# A helical minibinder against a response regulator receiver and SARP domain protein

One arginine on the target met the starting binder in two ways at once, pairing its charge with a glutamate and resting against a phenylalanine. It belonged to a largely helical, leucine-rich site on a response regulator receiver and SARP domain protein, and the binder was a three-helix design of 69 residues.

Target sequence: MGTTPELSKSISVRLFGMFEIRRNGALLAAADIGGCKPRHILEVLLLNLGSPVSKSRIIEILWGSSAGGGTTATLESYVCGIRRVIQPGDTRNGPLRTANGGYVLDPSLVDLDLWTFRRLVRDAGQADPRDAYAMLTEALRLSADPLLGSELASDWADEARTRLSAERVEAQVLAAETAVLLNRPTESVFWAQSAVACDPLNERAWTVLVTGYELSGLPAEGLSAYARCRRIFDRDLGCAPGPALQAAHLRLLRRRAEADVELTEALAALLYLGESMKGTRHGQEPGADPVFTRENAGRILDSFLQRARAAV

Starting binder sequence: DEDKKESFEELVSVFKELLEITKKSGNKEKYDIMIEIIFAIVEMFKDDIDDEEFKKFARDFYKKYEARL

Backbone model:
């Protein structure tokens, strides 16, 4: 049942990679559509699928300062030609409609890969982890080629690609987080690495990358990833990584120190002293006297230092 | 206040002593781990501590050990 094509759609369009359009399953040749301008008009309407785009807005996007007194008639002529190709014999009730002083593509009649991508990501948020992971990885496979790949030199296409890039990063982060839930930390690392490569300021992506390394039993790689994140956040944001990422960092350090009692004790004592010097212990058990607590940590550190000196 | 200033000066002194002792041990792995521990502690409290000696230590420490991290 999952392999049945969507039978109610009159056209099927691919925007990921090179532009491709099918009518009732049959591929429409580039010559049939009429070249660059008709393709651009369709792409603008598809990016706004279901929402009317005014004639003046389409002209602004695709003609800009080149627009003149005849540009509206030129647009109308292109739309007429498009209708003859995508909805022959049905110019008023096909997928391309006139509305609100402009044009709209009817989402009930159009199968669009960009909308499929967005639906998969949205539906993954409502699914159990196994189904969510399948939906997210399918969405990421579907969107592997650049959005509007036929339009690499166009400013209006660049904006759409930037927006999609943020959506893909979110999907990659969700896939990495879901892989953790499924106890697949190697796959989690893969998706998290992809996400930080695209958006190195995404703290969720770094958090799941470090967590993935921790769960993979690779604490040195996790510490290296944390160090990269810290450098980037300091340079570009002027801040340290947030609490979740710092907590993951400490877990990795405990793993690195666990075979050495002195390192383990030093870490615990320094954490305790540092928290005492802040004046409060958020989320800690009540009852610790800050003065008493500082004295206890100081004694632990003094004992450690005395043992270390004696061993020399 | 004066009690807190003395406490920060003691913490900085402990950091320096721990670094020296682990360096003298000759165990490179132990020294590297100690550097990372101190880095984590400094990072955790850097923006919350308003002591000038602590801030100076943090800057000097980052500059000296940045390449190791």
């Amino acid at each position: 049942m999952g392999t049945t094509p969507e039978l109610s759609k009159s056209i099927s369009v691919r925007l990921f990679g090179m532009f491709e359009i099918r009518r009732n399953g049959a591929l429409l040749a580039a010559a049939d559509i009429g070249g660059c301008k008709p393709r651009h008009i369709l792409e603008v309407l598809l990016l706004n699928l279901g929402s009317p785009v005014s004639k003046s807005r389409i002209i602004e996007i695709l003609w800009g300062s080149s627009a003149g007194g005849g540009t509206t008639a030129t647009l109308e002529s292109y739309v007429c030609g498009i209708r003859r190709v995508i909805q022959p014999g049905d110019t008023r009730n096909g997928p391309l409609r006139t509305a609100n002083g402009g044009y709209v593509l009817d989402p009930s009649l159009v199968d669009l890969d960009l909308w499929t991508f967005r639906r998969l990501v949205r539906d993954a948020g409502q699914a159990d982890p196994r189904d969510a992971y399948a939906m997210l990885t399918e969405a990421l496979r579907l969107s592997a080629d650049p959005l509007l790949g036929s339009e690499l030199a166009s400013d209006w296409a660049d904006e759409a690609r930037t927006r999609l890039s943020a959506e893909r990063v979110e999907a990659q982060v969700l896939a990495a987080e879901t892989a953790v839930l499924l106890n697949r930390p190697t796959e989690s690392v893969f998706w998290a690495q992809s996400a930080v490569a695209c958006d190195p300021l995404n703290e969720r992506a770094w958090t799941v990358l470090v967590t993935g390394y921790e769960l993979s039993g690779l604490p040195a790689e996790g510490l290296s990833a944390y160090a990269r994140c810290r450098r980037i956040f300091d340079r570009d944001l002027g801040c340290a990584p947030g609490p979740a990422l710092q907590a993951a960092h400490l877990r990795l350090l405990r793993r690195r120190a666990e075979a050495d009692v002195e390192l383990t004790e030093a870490l615990a004592a320094l954490l305790y002293l540092g928290e005492s010097m802040k004046g409060t212990r958020h989320g800690q058990e009540p009852g610790a006297d800050p003065v008493f607590t500082r004295e206890n940590a100081g004694r632990i550190l003094d004992s450690f230092l005395q043992r270390a000196r004696a061993a020399v | 206040d004066e009690d807190k200033k003395e406490s920060f000066e003691e913490l900085v002194s402990v950091f320096k002593e721990l670094l020296e002792i682990t360096k003298k041990s000759g165990n490179k792995e132990k020294y590297d781990i100690m550097i990372e521990i101190i880095f984590a502690i400094v990072e955790m409290f850097k923006d919350d501590i308003d002591d000038e000696e602590f801030k100076k230590f943090a800057r000097d420490f980052y500059k000296k050990y940045e390449a190791r991290l």

Nothing here was measured experimentally; all structures and effects on binding were computed predictions. Each variant made one substitution in the running best, initially the starting binder.

## Helix 2 and the loop beyond it

The substitution I38->A, in binder helix 2, weakened the modelled interaction. Neither side chain had a steady contact with the target. Elsewhere, binder M44 lost target L271, while binder L11 and I37 picked up target L273 and L253, respectively. The larger isoleucine may have supported the binder's own packing, so that trimming it disturbed the interface indirectly.

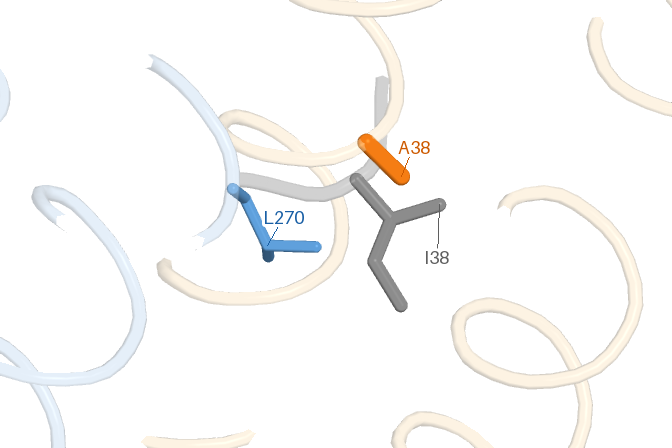
Binder substitution I38->A is shown with the old side chain in gray, the new one in orange and target L270 in blue. Dashes in these pictures mark polar contacts in a single prediction; the text goes by what most predictions agree on, which may be fewer bonds.

Further along helix 2, E43->L underperformed the running best in silico. The glutamate had lain against target Y226, R230 and A240, with a hydrogen bond to Y226 and a salt bridge to R230. Leucine kept only the A240 contact. It is of similar size but has no polar group, which suggests that the carboxylate was what suited this spot.

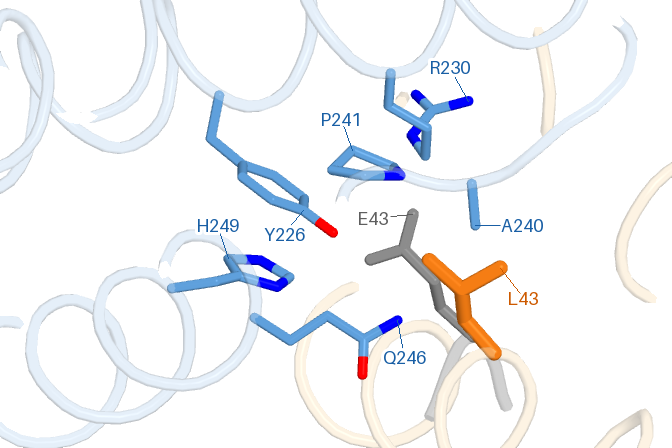
Binder substitution E43->L is shown with target Y226, R230 and A240.

With M34->I, also in helix 2, the modelled interaction became much weaker. Methionine had rested on target F304, whereas the isoleucine variant could not be placed reliably on the target. Both residues are hydrophobic, so shape is a plausible cause: methionine is long and flexible, while isoleucine branches close to the backbone.

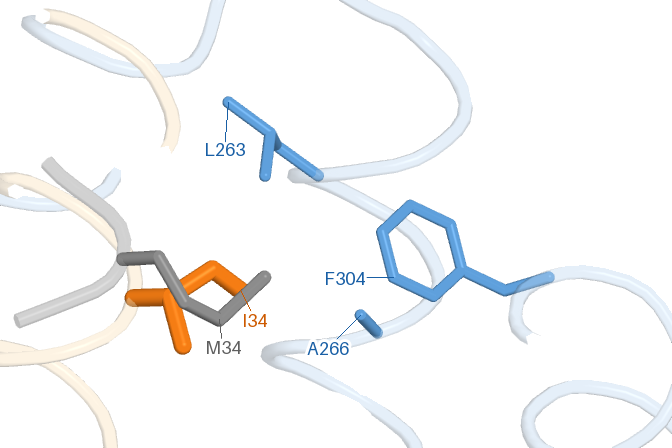
Binder substitution M34->I is shown with target L263, A266 and F304.

The helix 2 charge reversal E36->K underperformed by a wide margin in silico. Glutamate had touched target L253 and formed a salt bridge with target R256. The lysine variant yielded no trustworthy bound arrangement, perhaps because attraction to that arginine had turned into repulsion.

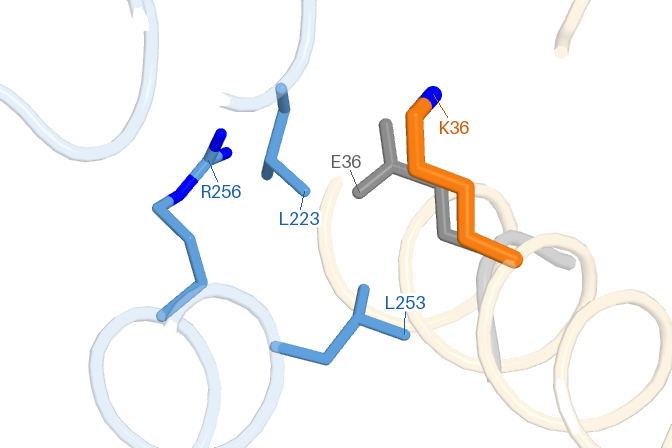
Binder substitution E36->K is shown with target L223, L253 and R256.

In the loop after helix 2, K46->H left the modelled interaction essentially unchanged. Neither residue engaged the target steadily. Packing between binder S7 and target M277, and between binder E43 and target R230, disappeared at no evident cost. The lysine stayed.

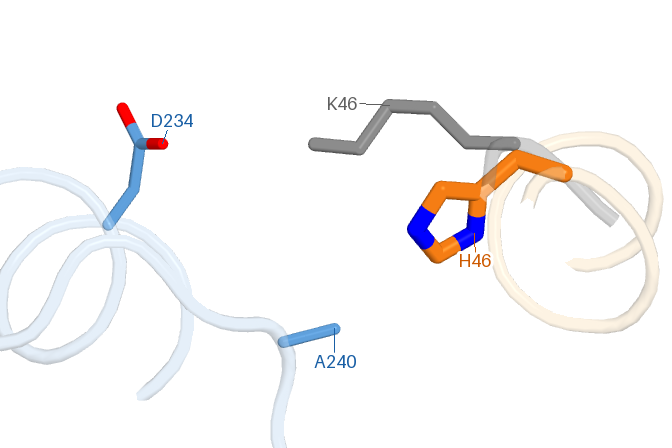
Binder substitution K46->H is shown with target D234 and A240.

Back in helix 2, E43->G made the modelled interaction weaker. Glycine only grazed target R230, giving up the salt bridge, the hydrogen bond to target Y226 and the surrounding packing. Glycine can also loosen a helix, but since leucine had underperformed too, the missing polar bonds were the likelier common cause.

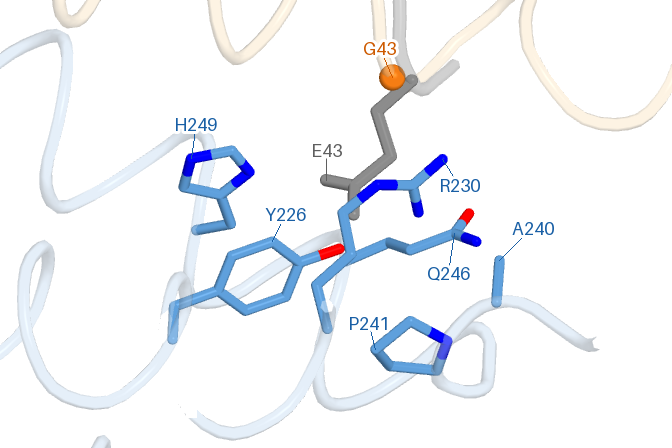
Binder substitution E43->G is shown with target Y226, R230 and A240.

One helical turn earlier, A40->E greatly weakened the modelled interaction. Alanine had just brushed target H249, L250 and L253, and the glutamate variant gave no dependable complex. Burying a negative charge beside leucines would strip it of water, a likely penalty here.

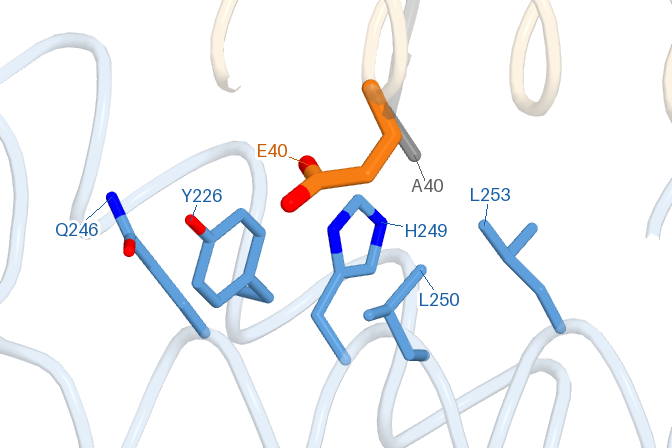
Binder substitution A40->E is shown with target Q246, H249, L250 and L253.

## Helix 1 and the surface around target L270

Near the start of binder helix 1, S7->E performed on a par with the running best in silico. Serine had contacted target M277 and hydrogen-bonded to target R294; glutamate exchanged these for a salt bridge to R294. Packing also shifted around binder M44, F45 and D48. Gains and losses apparently balanced, and the substitution was not kept.

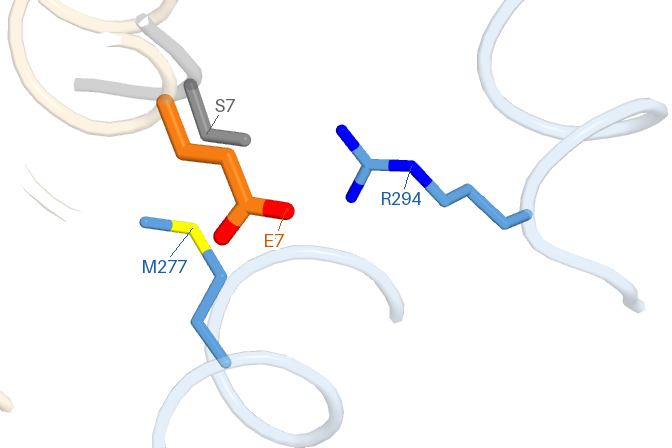
Binder substitution S7->E is shown with target M277 and R294.

The helix 2 substitution I38->M made no appreciable difference to the modelled interaction and was not carried forward. Like isoleucine, methionine had no lasting target contact. Set beside the alanine variant, this suggested that position 38 benefited from hydrophobic bulk without requiring an exact shape.

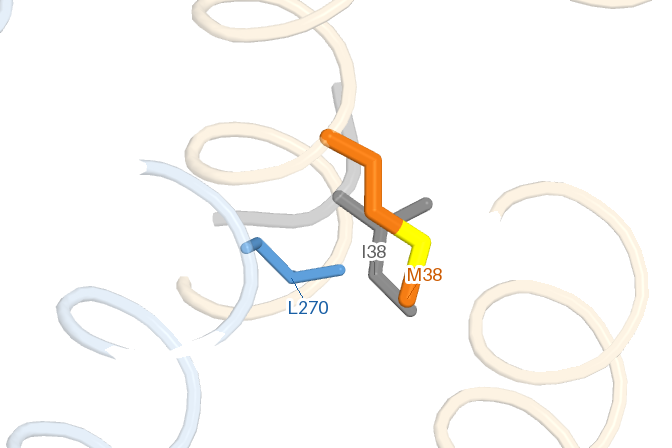
Binder substitution I38->M is shown with target L270.

In helix 1, L18->M underperformed in silico. Leucine had nestled against target L270, F304 and L305. Methionine kept L270 and F304, lost L305 and reached A266 and L301. These contacts alone did not explain the decline, although the more compact leucine may have fitted more snugly.

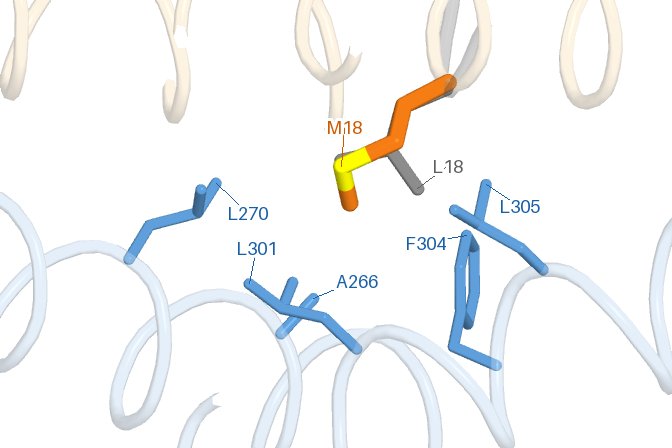
Binder substitution L18->M is shown with target A266, L270, L301, F304 and L305.

## Around target R230, R231 and R256

The modelled interaction grew far weaker with F39->K in binder helix 2. The phenylalanine had lain against target R230, and no reliable placement emerged for the lysine variant. An aromatic ring can associate favorably with arginine, whereas lysine probably removed that support and introduced a repelling charge.

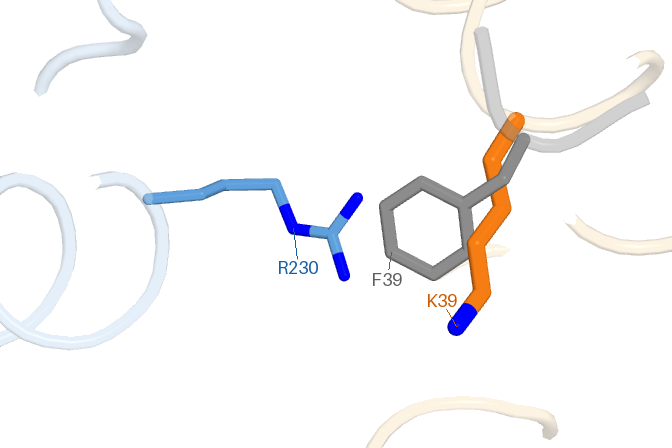
Binder substitution F39->K is shown with target R230.

Early in helix 2, E29->V underperformed the running best in silico. Glutamate had made only glancing contact with target R256, and valine made no steady contact. So small a difference explained little; lost long-range attraction or valine's lower preference for helices might have contributed.

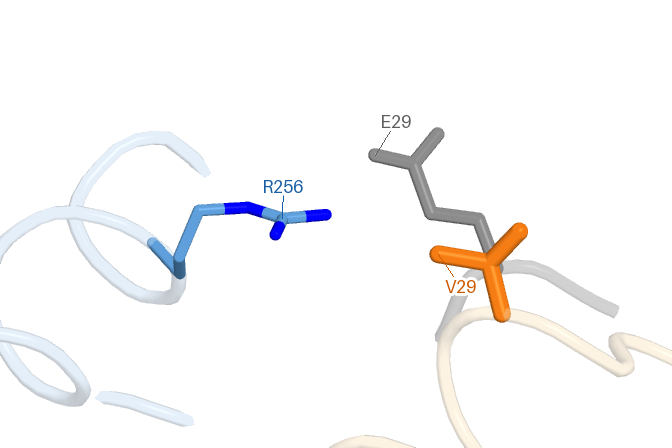
Binder substitution E29->V is shown with target R256.

In binder helix 3, E66->D strengthened the modelled interaction, and this variant became the running best. Glutamate had scarcely reached target R231, while aspartate settled against it and formed a salt bridge with target R230. The charge was the same, so the shorter side chain probably positioned it better. Packing changed elsewhere too: binder I37 gained target L253, binder F45 gained target M277, and binder M44 traded target L250 and L271 for E275.

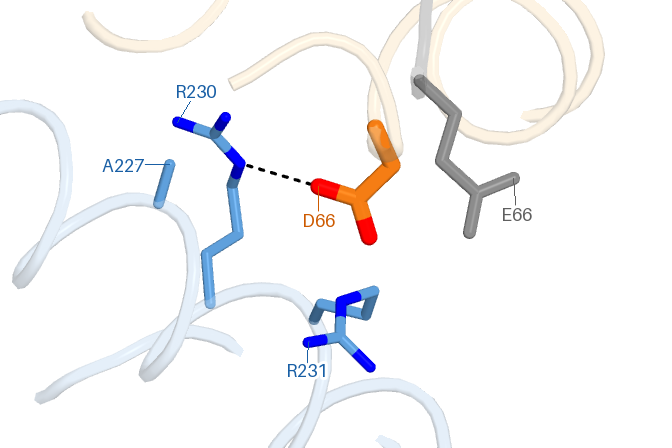
Binder substitution E66->D is shown with target A227, R230 and R231.

## Around target H249 and K278

Made with D66 in place, the helix 2 substitution A40->H outperformed the running best in silico and was carried forward. Where alanine had only skimmed the surface, histidine fitted against target Q246, H249, L250 and L253 and hydrogen-bonded to H249. Binder V14 also gained contact with target L301. There was evidently room for a larger residue, and a mostly neutral ring could plausibly fill it without the cost of burying glutamate's charge.

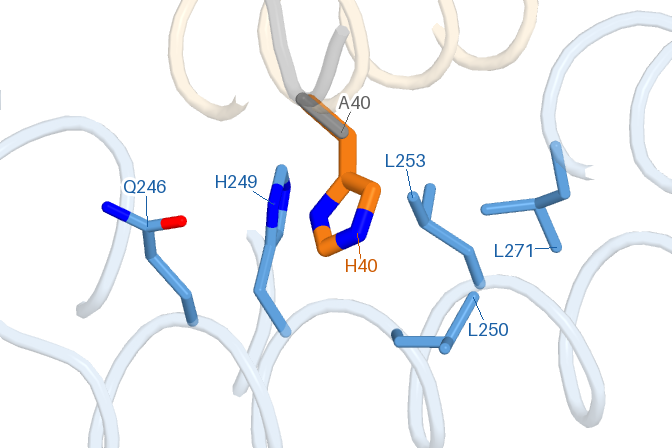
Binder substitution A40->H is shown with target Q246, H249, L250 and L253.

In the loop after helix 2, D48->E left the modelled interaction about as strong as before. Aspartate had formed a salt bridge with target K278 in the starting binder, but had no steady target contact in the running best. The longer glutamate touched K278 only lightly, apparently too little to matter, and was not retained.

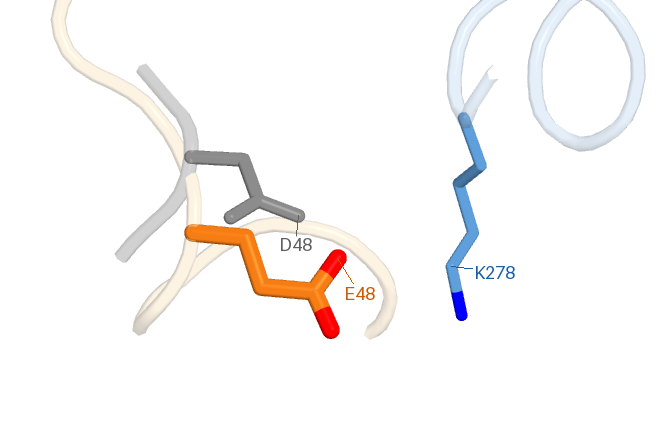
Binder substitution D48->E is shown with target K278.

## The interface as a whole

The best design overall carried E66->D and A40->H. It far outperformed the starting binder in silico, and its interface was predicted with confidence.

Final binder sequence: DEDKKESFEELVSVFKELLEITKKSGNKEKYDIMIEIIFHIVEMFKDDIDDEEFKKFARDFYKKYDARL

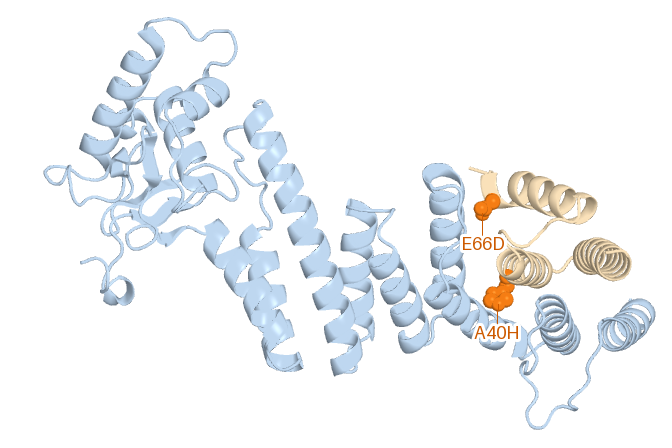
The final complex is shown with the target in pale blue, the binder in pale orange and the substituted side chains H40 and D66 as orange spheres.

The predictions favored a broad hydrophobic face on the binder. In the final design, binder F15, L18, I37 and I41 covered the target's leucines around L267 and L270, while binder F8, L11 and F45 gathered at target M277. Shape appeared to matter: leucine was preferred to methionine at binder position 18, and methionine to isoleucine at 34. Position 38 did best with a bulky hydrophobic residue, even without steady target contact.

Around that face, the predictions favored well-placed polar and aromatic groups: histidine at binder position 40 beside target H249, glutamate at 43 for target Y226, and phenylalanine at 39 and aspartate at 66 for target R230. Glutamate was also preferred at binder positions 29 and 36, the latter ending up paired with target R230 and H249 instead of R256. Salt bridges from binder K30 to target D260 and E262, and from binder E17 to target R309, were present but never varied.

The changes to avoid, according to the predictions, were positive charge at binder positions 36 and 39 near the target's arginines, negative charge at 40, removal of the carboxylate at 43 and loss of bulk at 38.